The surface that the binder covered on citrate lyase holo-[acyl-carrier protein] synthase from Vibrio began at a helix near the amino terminus, where leucines lay beside charged side chains. It continued across a loop containing valine, glycine and proline, and ended among the hydrophobic and basic residues of the carboxy-terminal region.

The target sequence was: MYSGPTISLQQLLTSREERAEKQRAWSRELAAPLVSFTINMVGPIKRNQIAKTAFDHGIHAIKDACVLHDIEIKRAQATDNDAGYQMLFCMANIEALYLKKIMLAIEETHPLGRLFDIDVIDSKGVLLSRDDFELVRRRCLICDEQAKVCARTQAHSLQQLIEKMSEMVNELDSK

The starting design, a helical minibinder of 65 residues, was: MTAKERLEALLWRLDEYPEVFGDIFERYVRRLDAAGGDDEALREVYDELIEELEENPLWQLFFGR

The predicted pose of the binder on its target:
């Protein structure tokens, strides 16, 4: 499952810069809230089956939330390359703050939510970021503790993190 | 390990928590690239990254000893 092209730090940075520029371009053109979605894939192999499966589940979860909340998706564009899987949505019929709350709920309640990175950008192009309190409350993938507790009491290797992510994806698909 | 390898290893560590350290990651990857393989410049970048991280409360919370 953790198999694919290895990227450099520079390739990863370039991909992040290109994603940010696309977000700015869409904000200028559309003047509407955006949802930027990617997978928190660890390690230098970003384009792998674990990330792909988690990405497909996250796309489904976001689209289902849009149906439930009567949110119109005005534009959607996926990017699939060696830096992994990214989706950009432009949303209508929703205030950015409410959209942020819906997206946070997906991250907090979905079985794969720990793997999701869902950003909301408001109609003026401003990223609605998590504050430090929200970042500290995120749970460790392996021990189901808050990330800060895990980091201070347990250290997990890259291989342990990859194995956990693989287990999470496989468990969901087998149900 | 070379200075480049030490710096790269630390940057990959930061990539494990991109929502926390993404800004630091991006700044120091740019500096790694700008160093152009100069070992003294890379050591300087590494030392500055370590100093910044040791002063960062989130780093202490996630990786502190």

All structures and binding effects described here were model predictions, and experiments might show otherwise. Each round made substitutions in the reference, meaning the best binder so far, which at first was the starting design.

In the first round, the E16F variant was compared with the reference, and its predicted binding was judged about equivalent. Glu16, in the binder's first helix, had only grazed target Val42, Leu158 and Leu161, whereas phenylalanine packed against them. The ring suited this hydrophobic patch, and the contacts did not explain why no advantage followed.

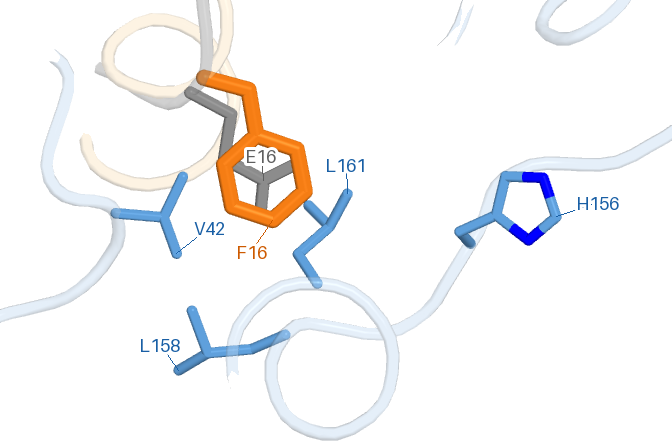
E16F is shown beside target Val42, Leu158 and Leu161, with the old side chain gray, the new one orange and target residues blue. In every panel, a dashed line is a polar contact in that particular model; the text goes by what most predictions agree on, which may be fewer bonds.

The second round evaluated L32F, D33E, D47N and L61R, and this binder was predicted to bind more weakly. Binder Phe32 and Glu33 gained packing on the target's amino-terminal helix, while position 47 made no steady contact. Binder Leu61 had rested against target Lys148, but its replacement brought a positive charge close to target Arg152. Repulsion may have contributed, although the whole pose also shifted.

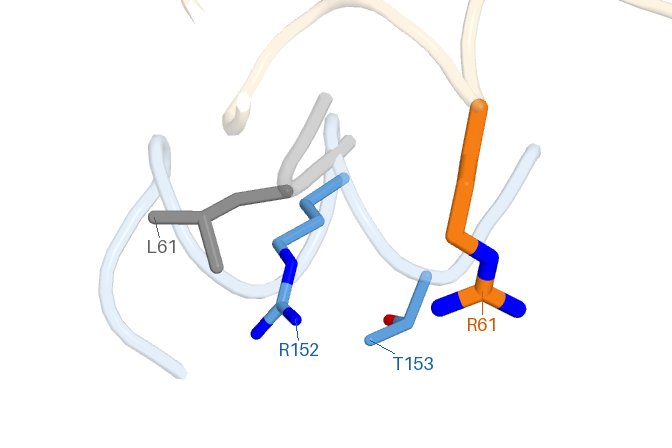
L61R is shown near target Arg152 and Thr153, with the old binder laid onto the new pose.

Together, D15L, P18K, E19L and F63S were predicted to disfavor binding strongly. Binder Asp15 had formed salt bridges with target Arg16 and Lys46, and binder Glu19 with target Arg138. Leucines could not supply that charge pairing, a plausible cause of the loss, but the variant could not be placed reliably on the target.

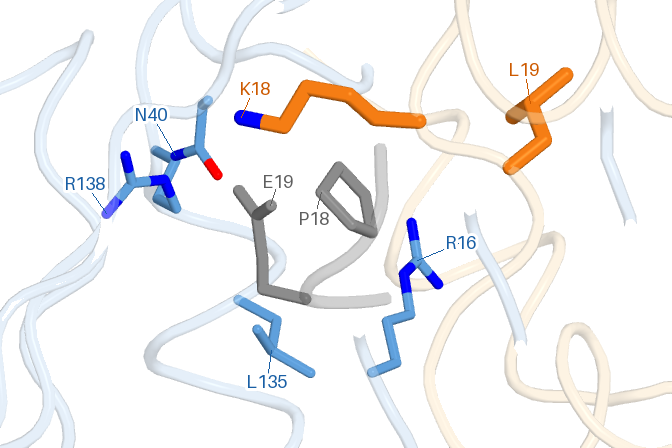
E19L and P18K are laid onto the earlier pose, near target Arg16, Asn40, Leu135 and Arg138.

When the E8D variant was set against the reference, its predicted binding was judged worse. Both glutamate and aspartate at this first-helix position packed against target Leu9. The shorter side chain kept the charge and the partner, so the contacts left the decline unexplained.

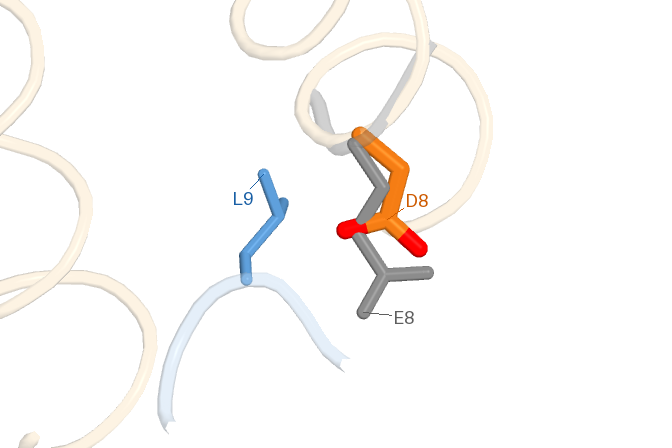
E8D is shown beside target Leu9.

A binder carrying E8G, Y17P, E19D and Q60S was evaluated next and was expected to bind far more weakly. No dependable pose emerged. Glycine removed the side chain that had met target Leu9, aspartate shortened the reach toward target Arg138, and proline constrained a binder loop. Any of these could have mattered.

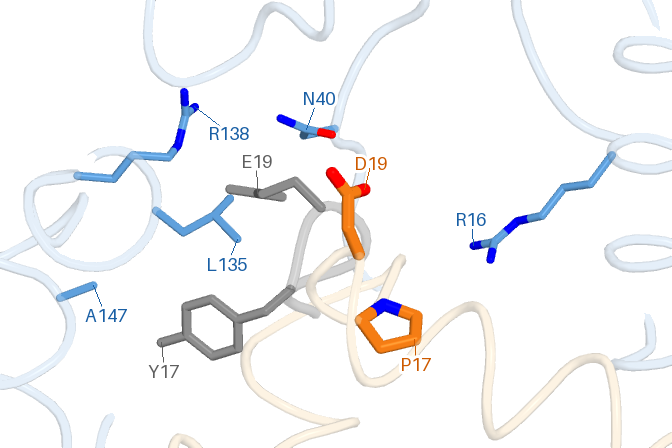
E19D and Y17P are laid onto the earlier pose, with target Leu135, Arg138 and Ala147.

G22I, in the binder's second helix, strongly disfavored binding in the model. Gly22 had lain just within reach of target Arg16, and the variant had no convincing placement. A bulky, branched side chain may have found no room where glycine had allowed a close approach.

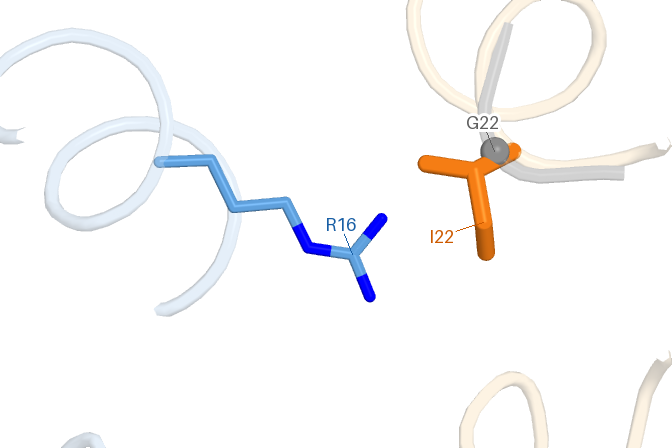
G22I is laid onto the earlier pose beside target Arg16.

The W12L variant was weighed against the reference, and its computed binding was far worse. Binder Trp12 had spanned target Leu9 and Leu12 in the helix and Gly43 and Pro44 in the loop. Leucine retained only Leu9, and the pose shifted, making new backbone hydrogen bonds but breaking the salt bridge from binder Asp15 to target Arg16. The broad indole apparently reached across a gap that leucine could not.

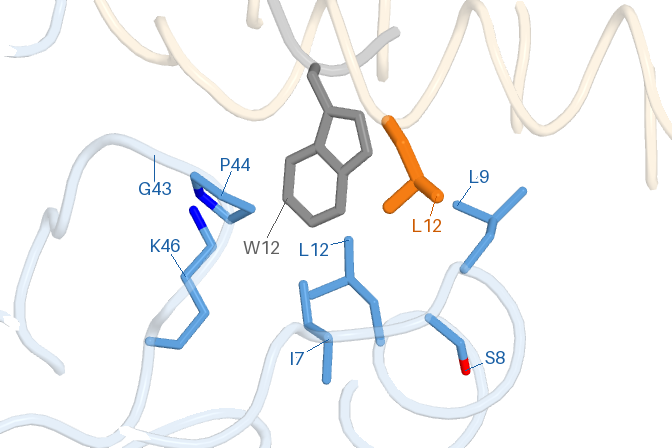
W12L is shown among target Leu9, Leu12, Gly43 and Pro44.

Evaluation of W12Y gave a binder predicted to bind far more weakly than the reference. Its position on the target was uncertain, so no new contacts could be assigned. Aromatic character alone seemed insufficient between the target's helix and loop, perhaps because tyrosine offered a smaller ring and a polar tip.

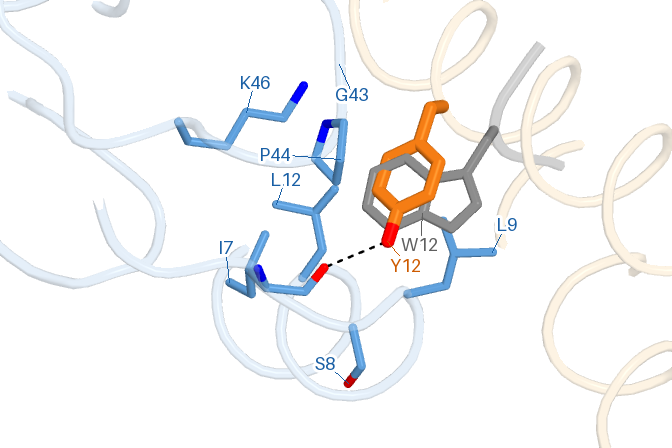
W12Y is shown with target Leu9, Leu12, Gly43 and Pro44.

F25A, in the second helix, was computed to disfavor binding heavily. Binder Phe25 had lain against target Leu9, Leu12 and Arg16, and the alanine variant yielded no reliable pose. Cutting the side chain back to a methyl group probably removed much of the cover over those leucines.

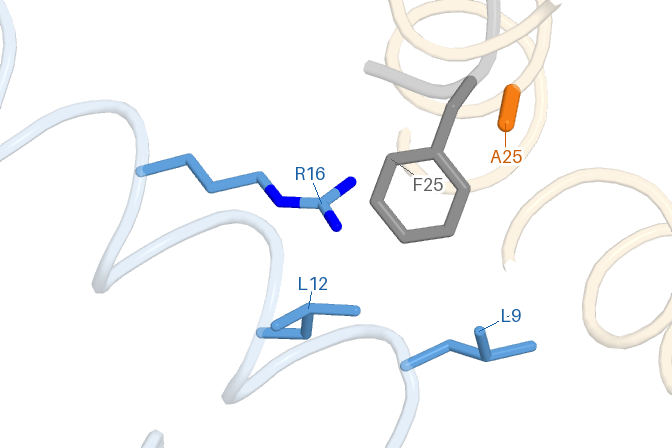
F25A is shown opposite target Leu9, Leu12 and Arg16.

The variant combining D33E, L58A, Q60R and F62M was compared with the reference, and its modelled binding was worse. Binder Met62 exchanged the former contact with target Ala147 for packing on Ala151 and Arg152 and a backbone hydrogen bond to the latter, while binder Glu33 settled against target Gln10. However, light contacts at binder positions 58 and 60 disappeared, and binder Val20 left target Leu135. These losses may have outweighed the gains.

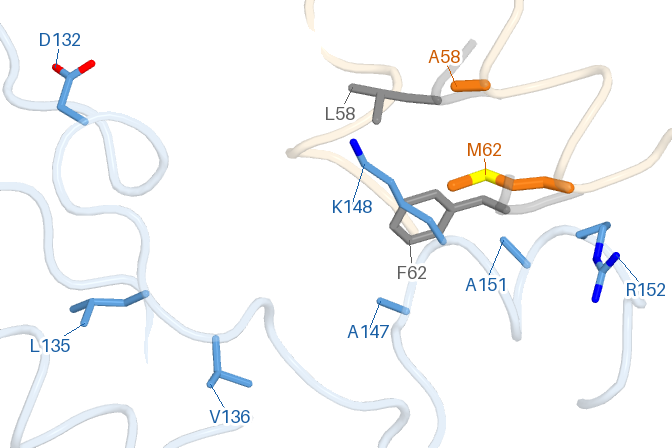
F62M and L58A are shown with target Asp132, Val136, Ala147, Ala151 and Arg152.

The next round evaluated F25W, and this binder was predicted to bind more strongly than the reference. Tryptophan kept the contacts with target Leu9, Leu12 and Arg16 and added Leu13, although binder Glu26 ceased to pack on Arg16. Taken with the alanine result, this suggested that the leucine-rich face rewarded a larger hydrophobic surface. The F25W design became the reference.

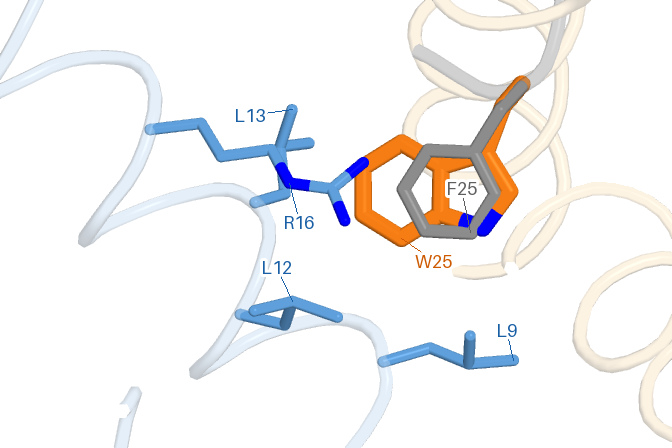
F25W is shown against target Leu9, Leu12, Leu13 and Arg16.

In combination, W25F, L32M, L61R and F62M strongly disfavored predicted binding. The return to phenylalanine surrendered target Leu13, and arginine at binder position 61 abandoned target Val136 and Lys148 for the like-charged Arg152. The methionines packed against target Leu9 and Ala151, apparently without offsetting the smaller ring and the likely repulsion.

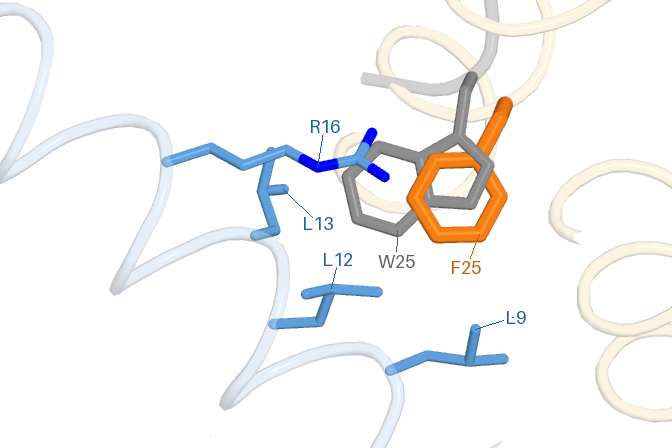
W25F is shown with target Leu9, Leu12, Leu13 and Arg16.

The variant with R13K, E16F, E26R and Q60R was assessed against the reference, and its predicted binding was judged better. Binder Phe16 extended the packing at its position from target Val42 to Leu158 and Leu161. Binder Arg26 kept the contact with target Leu13, binder Arg60 brushed target Arg152, and binder Lys13 had no steady partner. Phe16 made the most visible change, but E16F alone had been neutral in the starting design, so no single substitution could take the credit. All four were carried forward with Trp25 as the new reference.

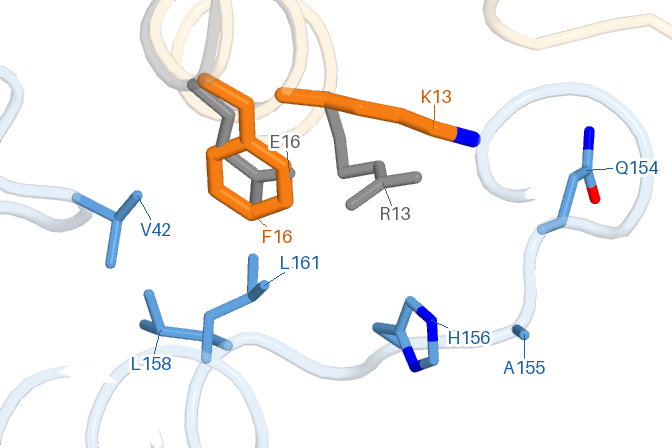
E16F and R13K are shown with target Val42, His156, Leu158 and Leu161.

F16M, R30F, F63M and R65N were evaluated together, and the binder was expected to bind far more weakly. Its Met16 held target Leu158 but lost Val42 and Leu161. The salt bridge from binder Arg30 to target Glu17 also vanished, as did the backbone hydrogen bond between binder position 63 and target Gln154. The cost may therefore have been spread over several sites.

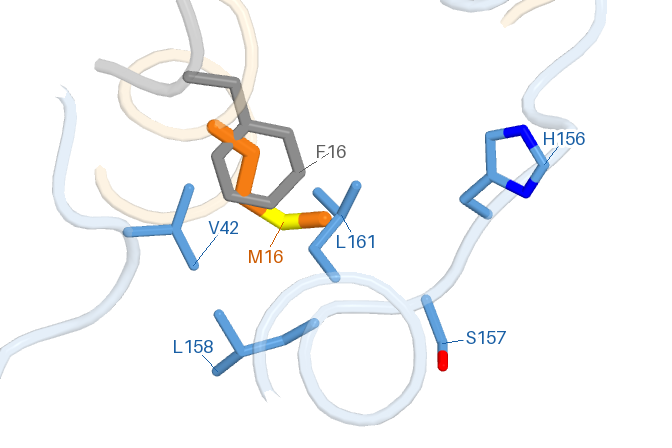
F16M is shown near target Val42, Leu158 and Leu161.

The set E8F, R26M, D33T and L61Y was predicted to disfavor binding sharply. Every substituted position kept its target partner, while binder Met26 added target Arg16 and Glu17, and binder Tyr61 added target Val136. The contacts did not account for the result, although the removal of three charged side chains may have played a part.

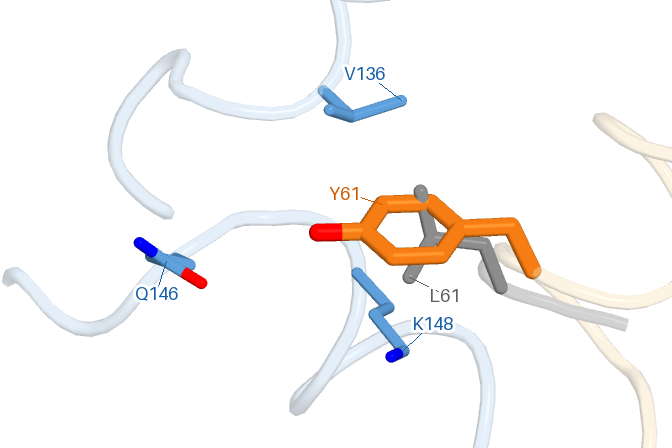
L61Y is shown beside target Val136, Gln146 and Lys148.

Against the reference, the variant bearing W12V, P18H, V20E and L32V was judged far worse in computed binding. It had no trustworthy pose. Valine removed the indole that had spanned the target's helix and loop, and glutamate put a charge where binder Val20 had met target Leu135. The earlier single substitutions made the loss of Trp12 a likely contributor.

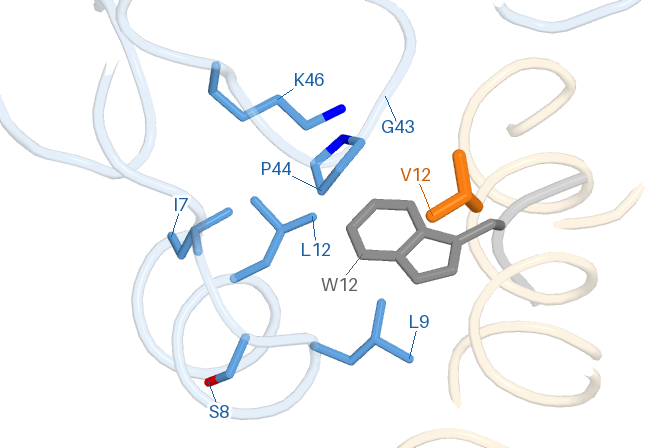
W12V is shown among target Leu9, Leu12, Gly43 and Pro44.

L61M was evaluated alone, and this binder was predicted to bind about as strongly as the reference. Methionine, in the fourth helix, preserved the packing on target Lys148 and added Val136. The site seemed to accept another nonpolar chain of similar size, but the reference kept its leucine.

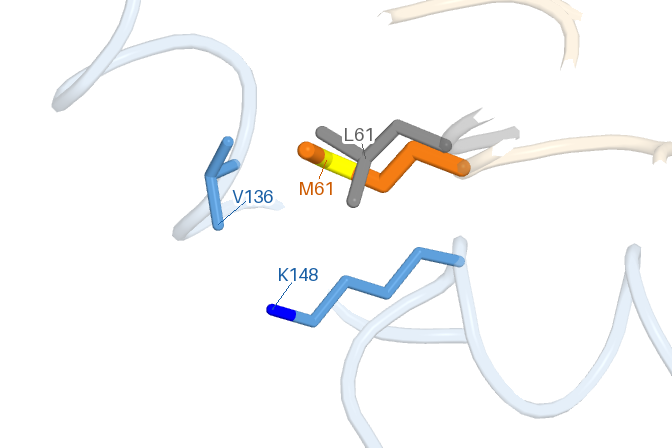
L61M is shown with target Val136 and Lys148.

Introduced together, L11F, K13L, E19K and L61Y greatly disfavored modelled binding. Binder Glu19 had packed on target Leu135 and paired with Arg138, whereas lysine paired with target Glu107, Asp117 and Asp119 in a shifted pose. Binder Phe11 still met target Leu9, but the binder's Tyr61 and Phe16 lost target Lys148 and Leu158, respectively. The new salt bridges apparently did not compensate for the disturbed interface.

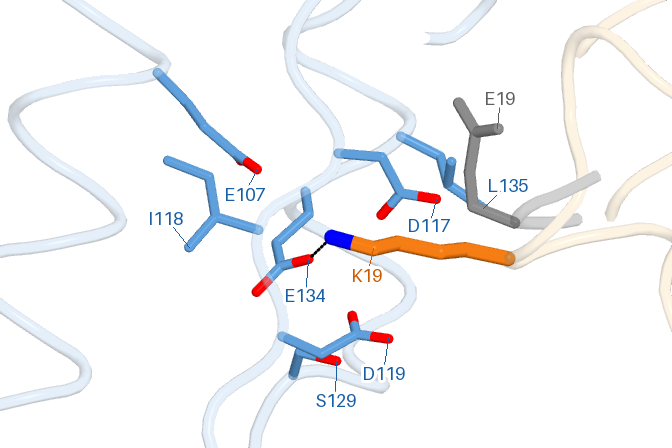
E19K is shown near target Glu107, Asp117, Asp119 and Leu135.

The variant with W12T, E19I, R26V and F63Y was compared with the reference, and its predicted binding was judged far worse. The model could not settle on a placement. Threonine lacked the breadth of binder Trp12, and isoleucine could not form a salt bridge with target Arg138, so both were plausible causes.

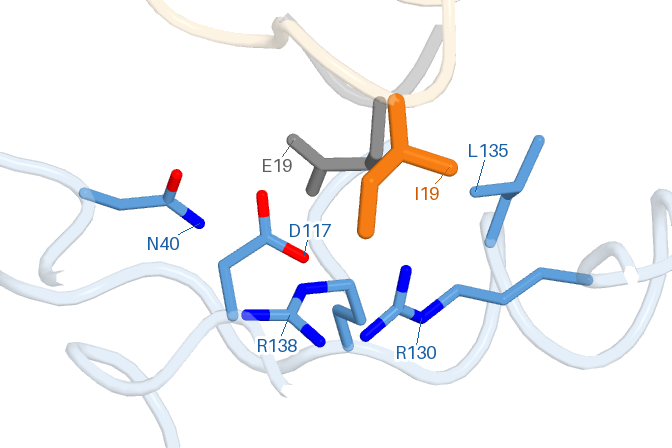
E19I is laid onto the earlier pose, near target Arg130, Leu135 and Arg138.

The best design overall carried R13K, E16F, F25W, E26R and Q60R. It was predicted to bind far better than the starting design, and its interface was modelled with confidence.

Its sequence was: MTAKERLEALLWKLDFYPEVFGDIWRRYVRRLDAAGGDDEALREVYDELIEELEENPLWRLFFGR

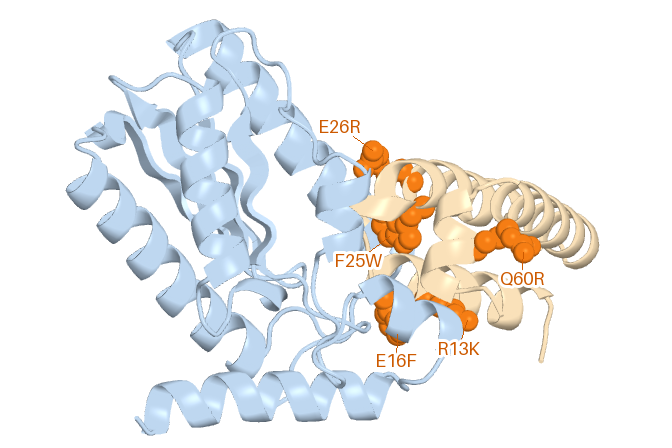
The final complex is shown with the target pale blue, the binder pale orange and the side chains that differ from the start as orange spheres.

The predictions favored, above all, two binder tryptophans over the target's amino-terminal leucines. Trp12 linked that helix to target Gly43 and Pro44, and Trp25 covered target Leu9, Leu12, Leu13 and Arg16. Binder Leu11 and Val29 supplied nonpolar packing on the same helix, and glutamate was preferred to aspartate at binder position 8. Binder Phe16 covered target Val42, Leu158 and Leu161, although its separate benefit remained unproven.

Around this core, the favored design matched charges, pairing binder Asp15 with target Arg16 and Lys46, binder Glu19 with target Arg138, and binder Arg30 with target Glu17. The evidence for these pairs came only from combined substitutions, as did the case against arginine at binder position 61, where leucine and methionine served about equally. The clearest things to avoid, according to the predictions, were smaller side chains at binder positions 12 and 25 and a bulky replacement for binder Gly22.